Substitutions in an antibody Fv against a bacterial UPF0033 domain-containing protein

Target, a bacterial UPF0033 domain-containing protein (residues unprefixed): MLETADSEVDARGLRCPMPLLKAKRALNALAPGQALAVLATDSGSVRDFAVFCEQSGHELLFSDERDGVYRYLLRKV

Starting Fv (heavy chain H:, light chain L:, each numbered sequentially): VH: QVQLQQSGPRLVRPSQTLSLTCAISGDSVNTEDVAWSWIRQSPSRGLEWLGRTFYYKKLINDYAVSVKSRITVNPDTSRNQFTLQLNSVTPEDTALYYCARDNFFDVDDYIVYWGQGTLVTVSS VL: QSALTQPASVSGSPGQSITISCTGTSSDVLSGNFVSWYQQHPDKAPKVLLYDASKRPSGVSSRFSGSKSGNTASLTISGLQAEDQADYHCSSDMSKNTVVFGGGTKLTVL

Nothing here is measured; every structure and outcome is a computed prediction.

1. Following H:K57R/H:I60T/H:D108L, the target is predicted to be bound less well than by the starting design, which remains the current lead. In CDR-H2, arginine keeps the salt bridge to D48 and adds packing against R47, while position 60 stays marginal. In CDR-H3, leucine cannot replace the aspartate's hydrogen bond to N28, a plausible source of the loss.

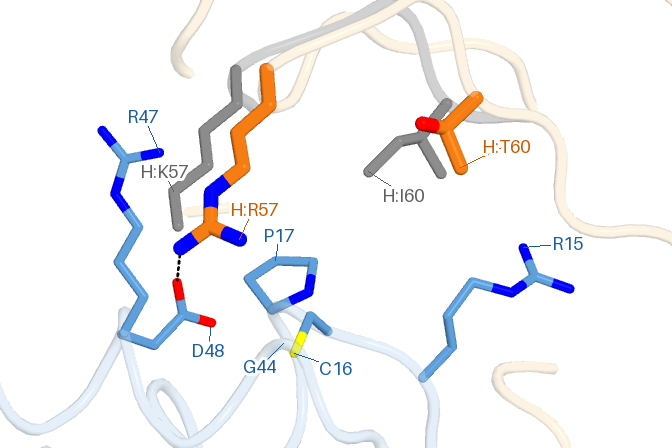
H:K57R/H:I60T, with old side chains gray, new ones orange, and target residues including R15, R47 and D48 blue. Each close-up shows one of several predicted models, with close polar atoms joined by dashes; some don't hold up in repeat predictions, and the text doesn't count them.

2. In the H:W36V/L:N33D variant, the predicted interaction is greatly weakened. L:N33 in CDR-L1 hydrogen-bonds to K22 in the current lead, while H:W36 has no stable contact and may support the fold. The variant cannot be placed reliably, so the cause stays open.

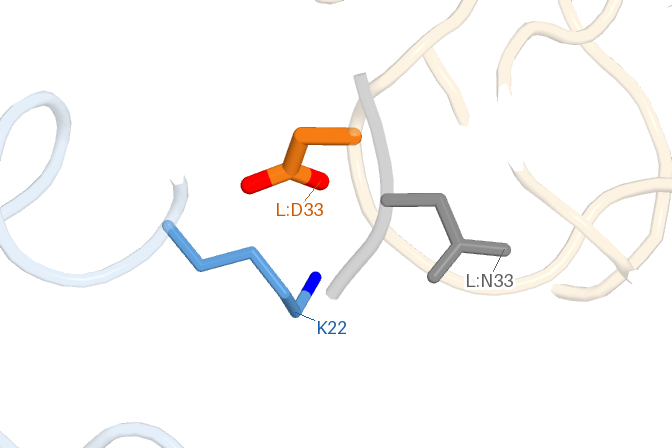
L:N33D with target residue K22.

3. With H:V107I/L:G32D/L:F34V applied, binding is expected to be reduced. H:V107 lies against the helical residues K24, R25 and N28, and isoleucine loses that fit despite being only a little larger. The L:G32 backbone hydrogen bond to K22 also goes. L:V34 still meets R25, and a new salt bridge from L:D93 to R25 apparently does not compensate.

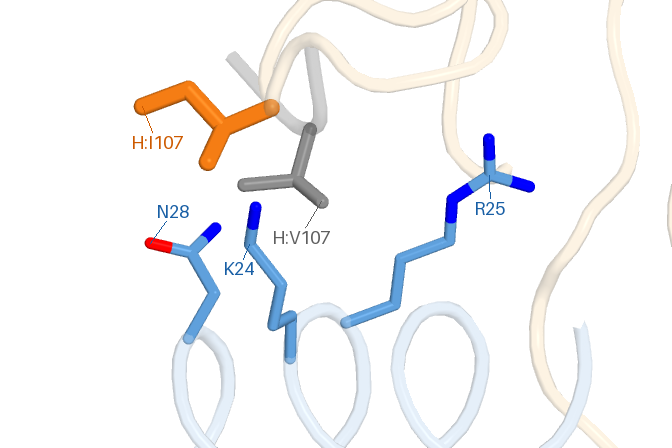
H:V107I with target residues K24, R25 and N28.

4. What H:F54Y/H:Y56H/H:K57R does, basically, is boost predicted binding, and this CDR-H2 variant becomes the current lead. H:Y54 keeps P17 but lets go of M18, and histidine preserves the packing on P17 and D48 and the hydrogen bond to D48. Arginine retains the D48 salt bridge and also rests against R47, as flat guanidinium groups can despite their like charge. That may help, but it is not isolated here, and it did not rescue trial 1.

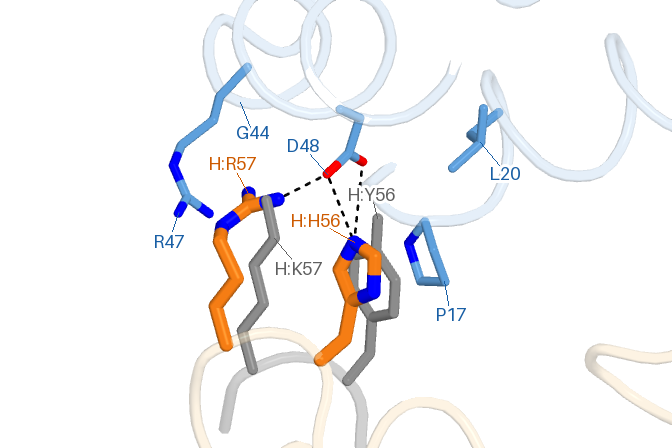
H:Y56H/H:K57R with target residues including P17, R47 and D48.

5. Compared with the current lead, the binder carrying H:F104W/H:Y110D shows a loss of predicted affinity. Tryptophan reproduces the phenylalanine's contacts with M18, L21 and R25, and the new aspartate only grazes R25. A backbone hydrogen bond from H:V107 to N28 disappears, so CDR-H3 may sit a little differently.

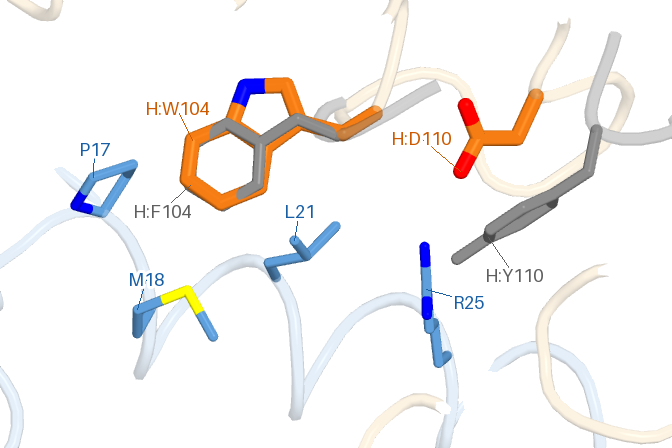
H:F104W/H:Y110D with target residues P17, M18, L21 and R25.

6. Following H:F104Y/H:F105P/L:T98P, the target is predicted to be bound far less well. The two phenylalanines cover the nonpolar patch of P17, M18 and L21, and neither replacement holds on to it. The binder shifts, and H:V107 loses its K24 packing and N28 hydrogen bond. L:98 is off the interface, though either proline could distort its loop.

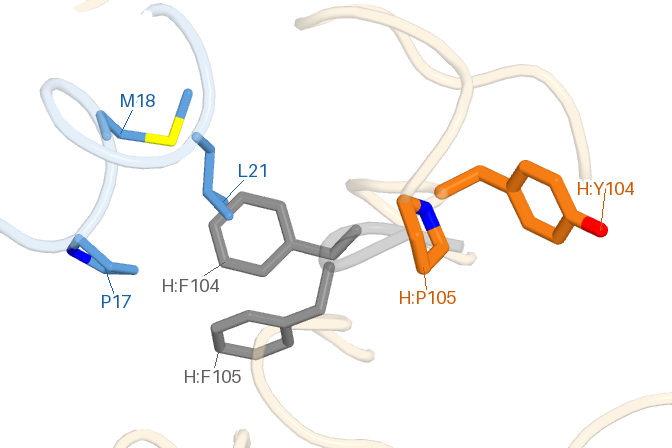
H:F104Y/H:F105P with target residues P17, M18 and L21.

7. In the H:Y54A/H:F105N/H:Y110N variant, the modelled interaction is weakened. P17 loses two aromatic partners and L21 loses one, while position 110 stays out of contact. H:N105 finds a hydrogen bond to K24, probably a poor trade for buried nonpolar surface, and the CDR-H3 backbone bonds to R25 and N28 are lost.

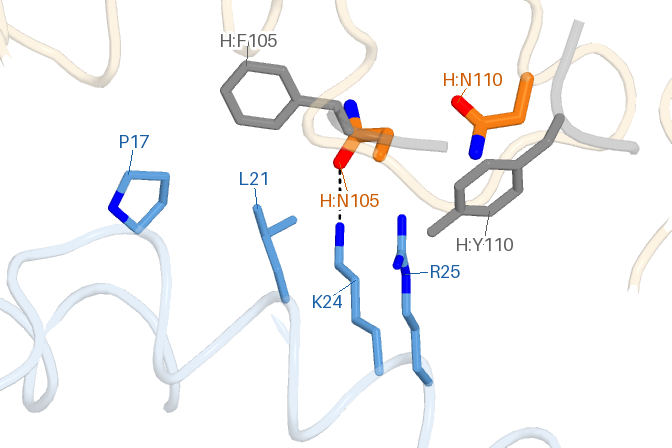
H:F105N/H:Y110N with target residues P17, L21, K24 and R25.

8. With H:D33G/H:H56Y/H:R57K applied, computed binding is reduced. This undoes two substitutions from trial 4. Lysine keeps the D48 salt bridge without packing against R47, tyrosine here holds only P17, and H:V107 loses its bond to N28. That argues for the histidine and arginine pair, although H:D33G, away from the target, clouds the comparison.

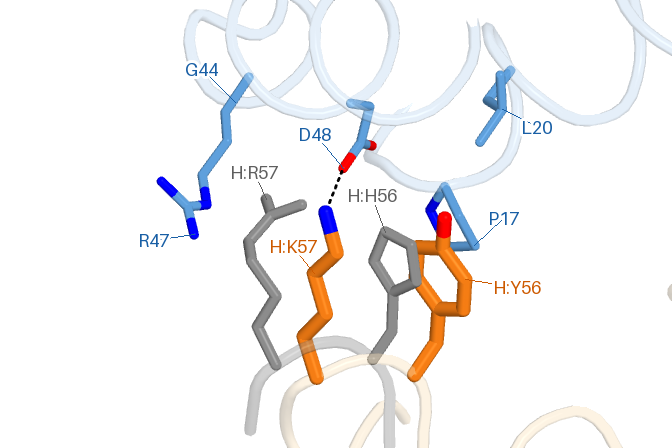
H:H56Y/H:R57K with target residues including P17, R47 and D48.

9. Relative to the current lead, the binder carrying H:D106Y/H:D108A/L:N33E shows a large loss of predicted affinity. It replaces the side chains that hydrogen-bond to N28 and K22, and strips two acidic residues from a loop facing a basic helix. Either could matter, but there is no trustworthy model of the complex to check.

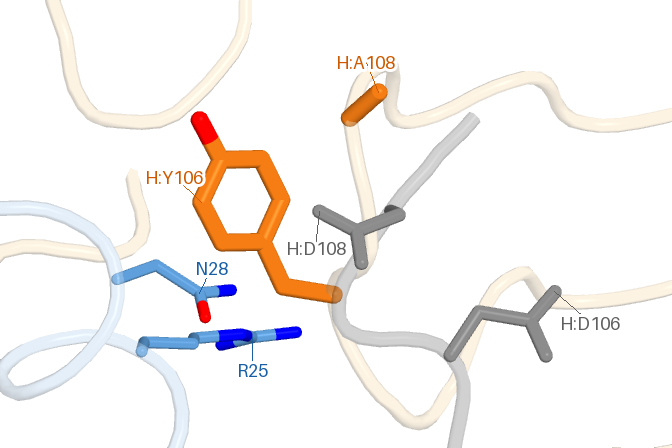
H:D106Y/H:D108A with target residues R25 and N28.

10. What H:N30S/L:K96T/L:N97D does is leave predicted binding about as it was, so the current lead stays. In CDR-L3, position 97 exchanges packing on M18 for a salt bridge to R15, while the other two sites remain peripheral. Losing the H:F104 backbone bond to R25 and the L:F34 contact with K22 may offset the new charge pair.

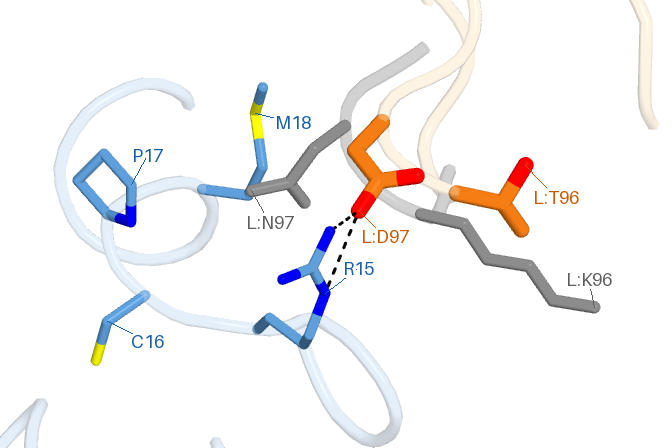
L:K96T/L:N97D with target residues R15, C16, P17 and M18.

11. Following H:N103E/H:F105K/L:N33D, the target is expected to be bound much more weakly. Lysine abandons the packing on P17 and L21, H:E103 finds no partner, and CDR-H3 loses backbone bonds to R25 and N28. Despite its complementary charge, L:D33 merely brushes K22, where asparagine makes a hydrogen bond.

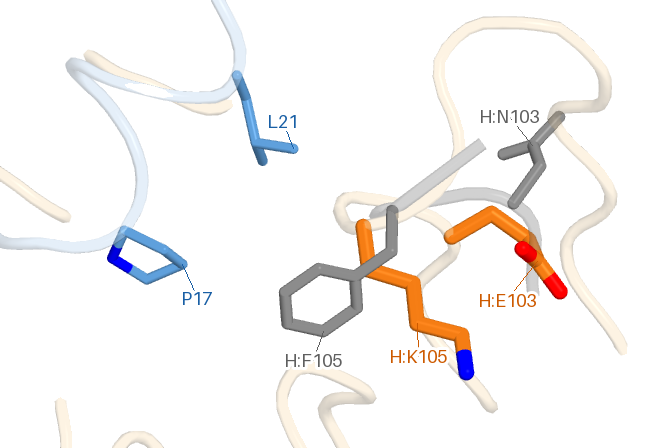
H:N103E/H:F105K with target residues P17 and L21.

12. In the H:Y110E/L:F34G/L:N97F variant, the predicted interaction is weakened. The L:F34 ring lies against the long side chains of K22 and R25, and glycine has nothing to offer them. L:F97 keeps M18 and adds R15, seemingly too little in return. H:E110 makes no lasting contact, and H:F104 loses its bond to R25.

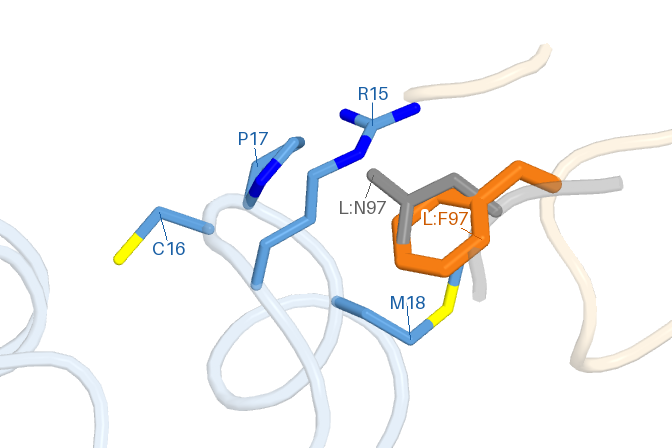
L:N97F with target residues R15, C16, P17 and M18.

13. With H:H56V/H:N103W/L:N97W applied, modelled binding is sharply reduced. Valine's side chain cannot hydrogen-bond to D48, and the tryptophans may crowd their loops, one of them beside M18. This is chemical inference only, since the variant's placement is uncertain.

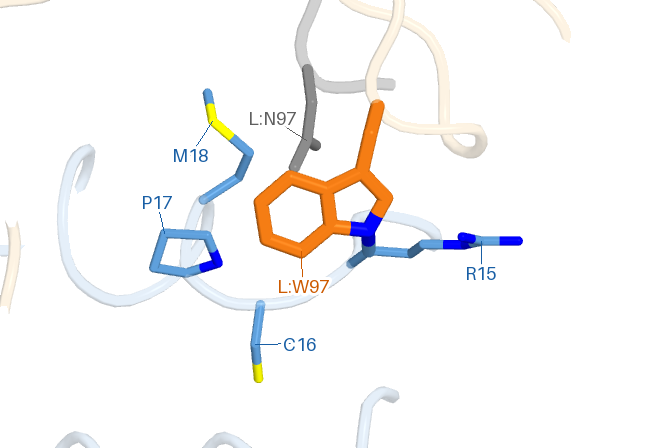
L:N97W with target residues R15, C16, P17 and M18.

14. What H:H56Y/L:M94A/L:N97D does is cut predicted binding severely. Tyrosine matches the histidine's contacts this time, but CDR-L3 largely slips off M18 and L:F34 loses K22. L:D97 also lacks the R15 salt bridge seen in trial 10, so that pairing seems to depend on context. These modest changes do not fully explain so large a drop.

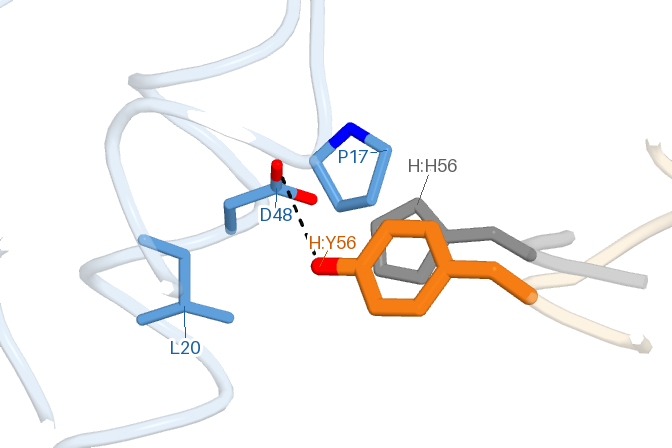
H:H56Y with target residues P17, L20 and D48.

15. Compared with the current lead, the binder carrying H:Y54L/H:F104Y/L:F34L shows a steep loss of computed affinity. L:L34 keeps the ring's partners, but H:L54 hardly reaches P17, which H:I60 now contacts. H:Y104 holds L21 and engages R25 while leaving M18, and H:V107 loses K24. Poorer coverage of the nonpolar patch is a likely contributor.

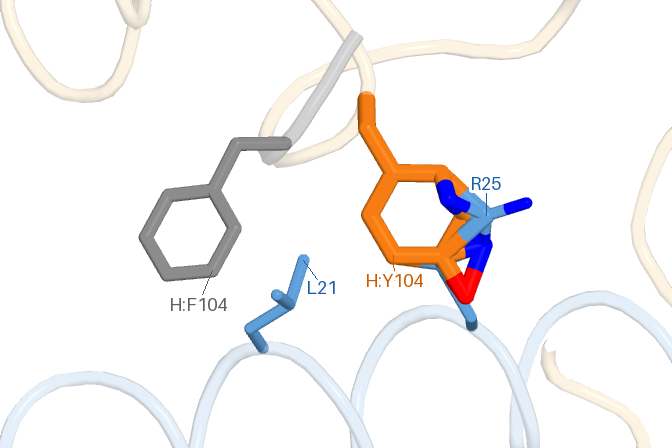
H:F104Y with target residues L21 and R25, the old binder overlaid on the new pose.

16. Following H:H56K/H:R57K, the target is predicted to be bound far less well, and no dependable pose emerges. Lysine at 57 pairs with D48 in earlier designs, so suspicion falls more on H:K56. Adjacent lysines may put too much positive charge near R47 while giving up the ring against P17.

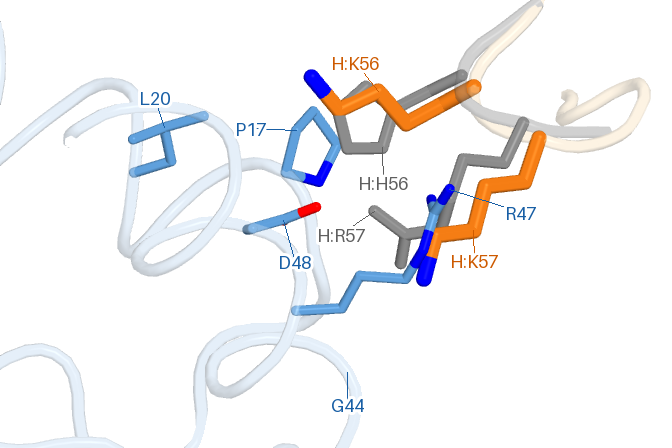
H:H56K/H:R57K overlaid on the earlier design's pose, with target residues including P17, R47 and D48.

17. In the H:I60R/L:M94T variant, the predicted interaction is strengthened, making it the current lead. Neither side chain does much directly: H:R60 skims C16, and L:T94 skims M18 as methionine does. The benefit may be indirect, since CDR-L3 gains hydrogen bonds from the L:K96 backbone to R15 and from L:N97 to the C16 backbone. The H:F104 bond to R25 is lost, so it appears dispensable.

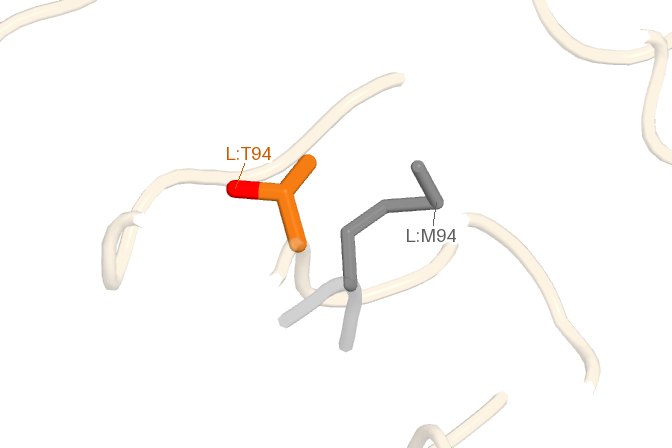
L:M94T, with no target residue near enough to draw.

18. With H:D109F/L:L30G/L:N33G applied, binding is expected to be greatly reduced. Of the replaced residues, only L:N33 touches the target in the current lead, and lightly. Yet L:G32 loses its bond to K22, H:D108 its bond to N28, and H:F104 its packing on M18. New contacts from H:F105 to K24 and L:N97 to M18 do not make up for it, suggesting that the replaced residues help shape the loops.

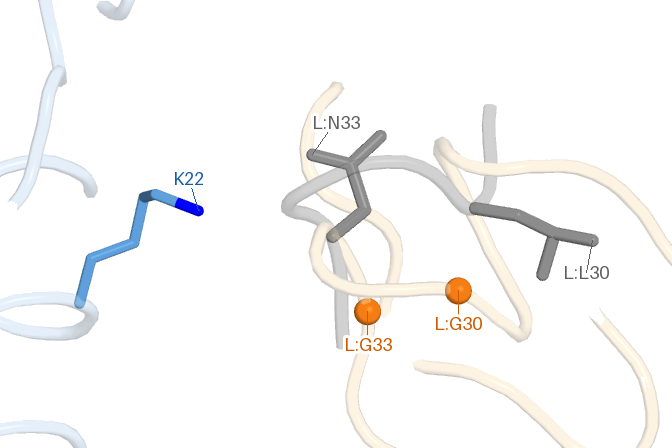
L:L30G/L:N33G with target residue K22.

The best design is H:F54Y/H:Y56H/H:K57R/H:I60R/L:M94T, combining trials 4 and 17. It is predicted to bind far better than the start, with moderate confidence in the modelled interface.

Final sequence: VH: QVQLQQSGPRLVRPSQTLSLTCAISGDSVNTEDVAWSWIRQSPSRGLEWLGRTYYHRKLRNDYAVSVKSRITVNPDTSRNQFTLQLNSVTPEDTALYYCARDNFFDVDDYIVYWGQGTLVTVSS VL: QSALTQPASVSGSPGQSITISCTGTSSDVLSGNFVSWYQQHPDKAPKVLLYDASKRPSGVSSRFSGSKSGNTASLTISGLQAEDQADYHCSSDTSKNTVVFGGGTKLTVL

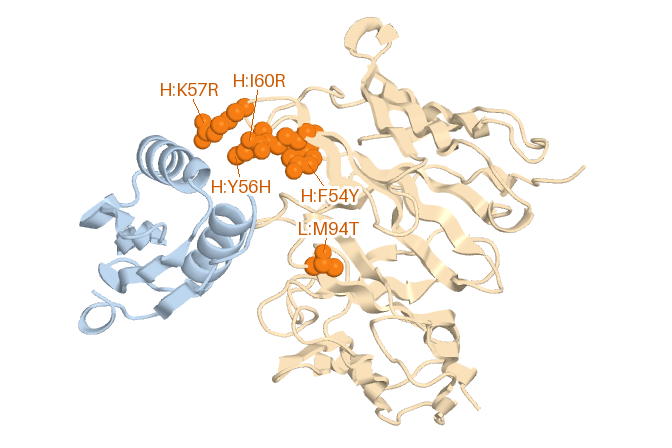
The final complex, with the target pale blue, the binder pale orange, and side chains that differ from the start as orange spheres.

For this target, the predictions favor phenylalanines at H:104 and H:105 covering P17, M18 and L21. Beside them, they favor a hydrogen-bonding ring at H:56, with histidine faring best, and an arginine at H:57 that pairs with D48 while lying against R47 and V51. Along the basic helix, they favor a compact valine at H:107 on K24 and R25, an aspartate at H:108 for N28, glycine at L:32 with its backbone bonded to K22, and a large nonpolar side chain at L:34 across K22 and R25. The target's R15 and C16 loop is best met by backbone-mediated hydrogen bonds with L:K96 and L:N97.

The predictions disfavor polar residues or proline at H:105, larger rings at H:104, valine or lysine at H:56, and replacing L:N33, even with an acid that looks suited to K22. Because every trial combines substitutions, these preferences are patterns across variants, and none is established for a single residue.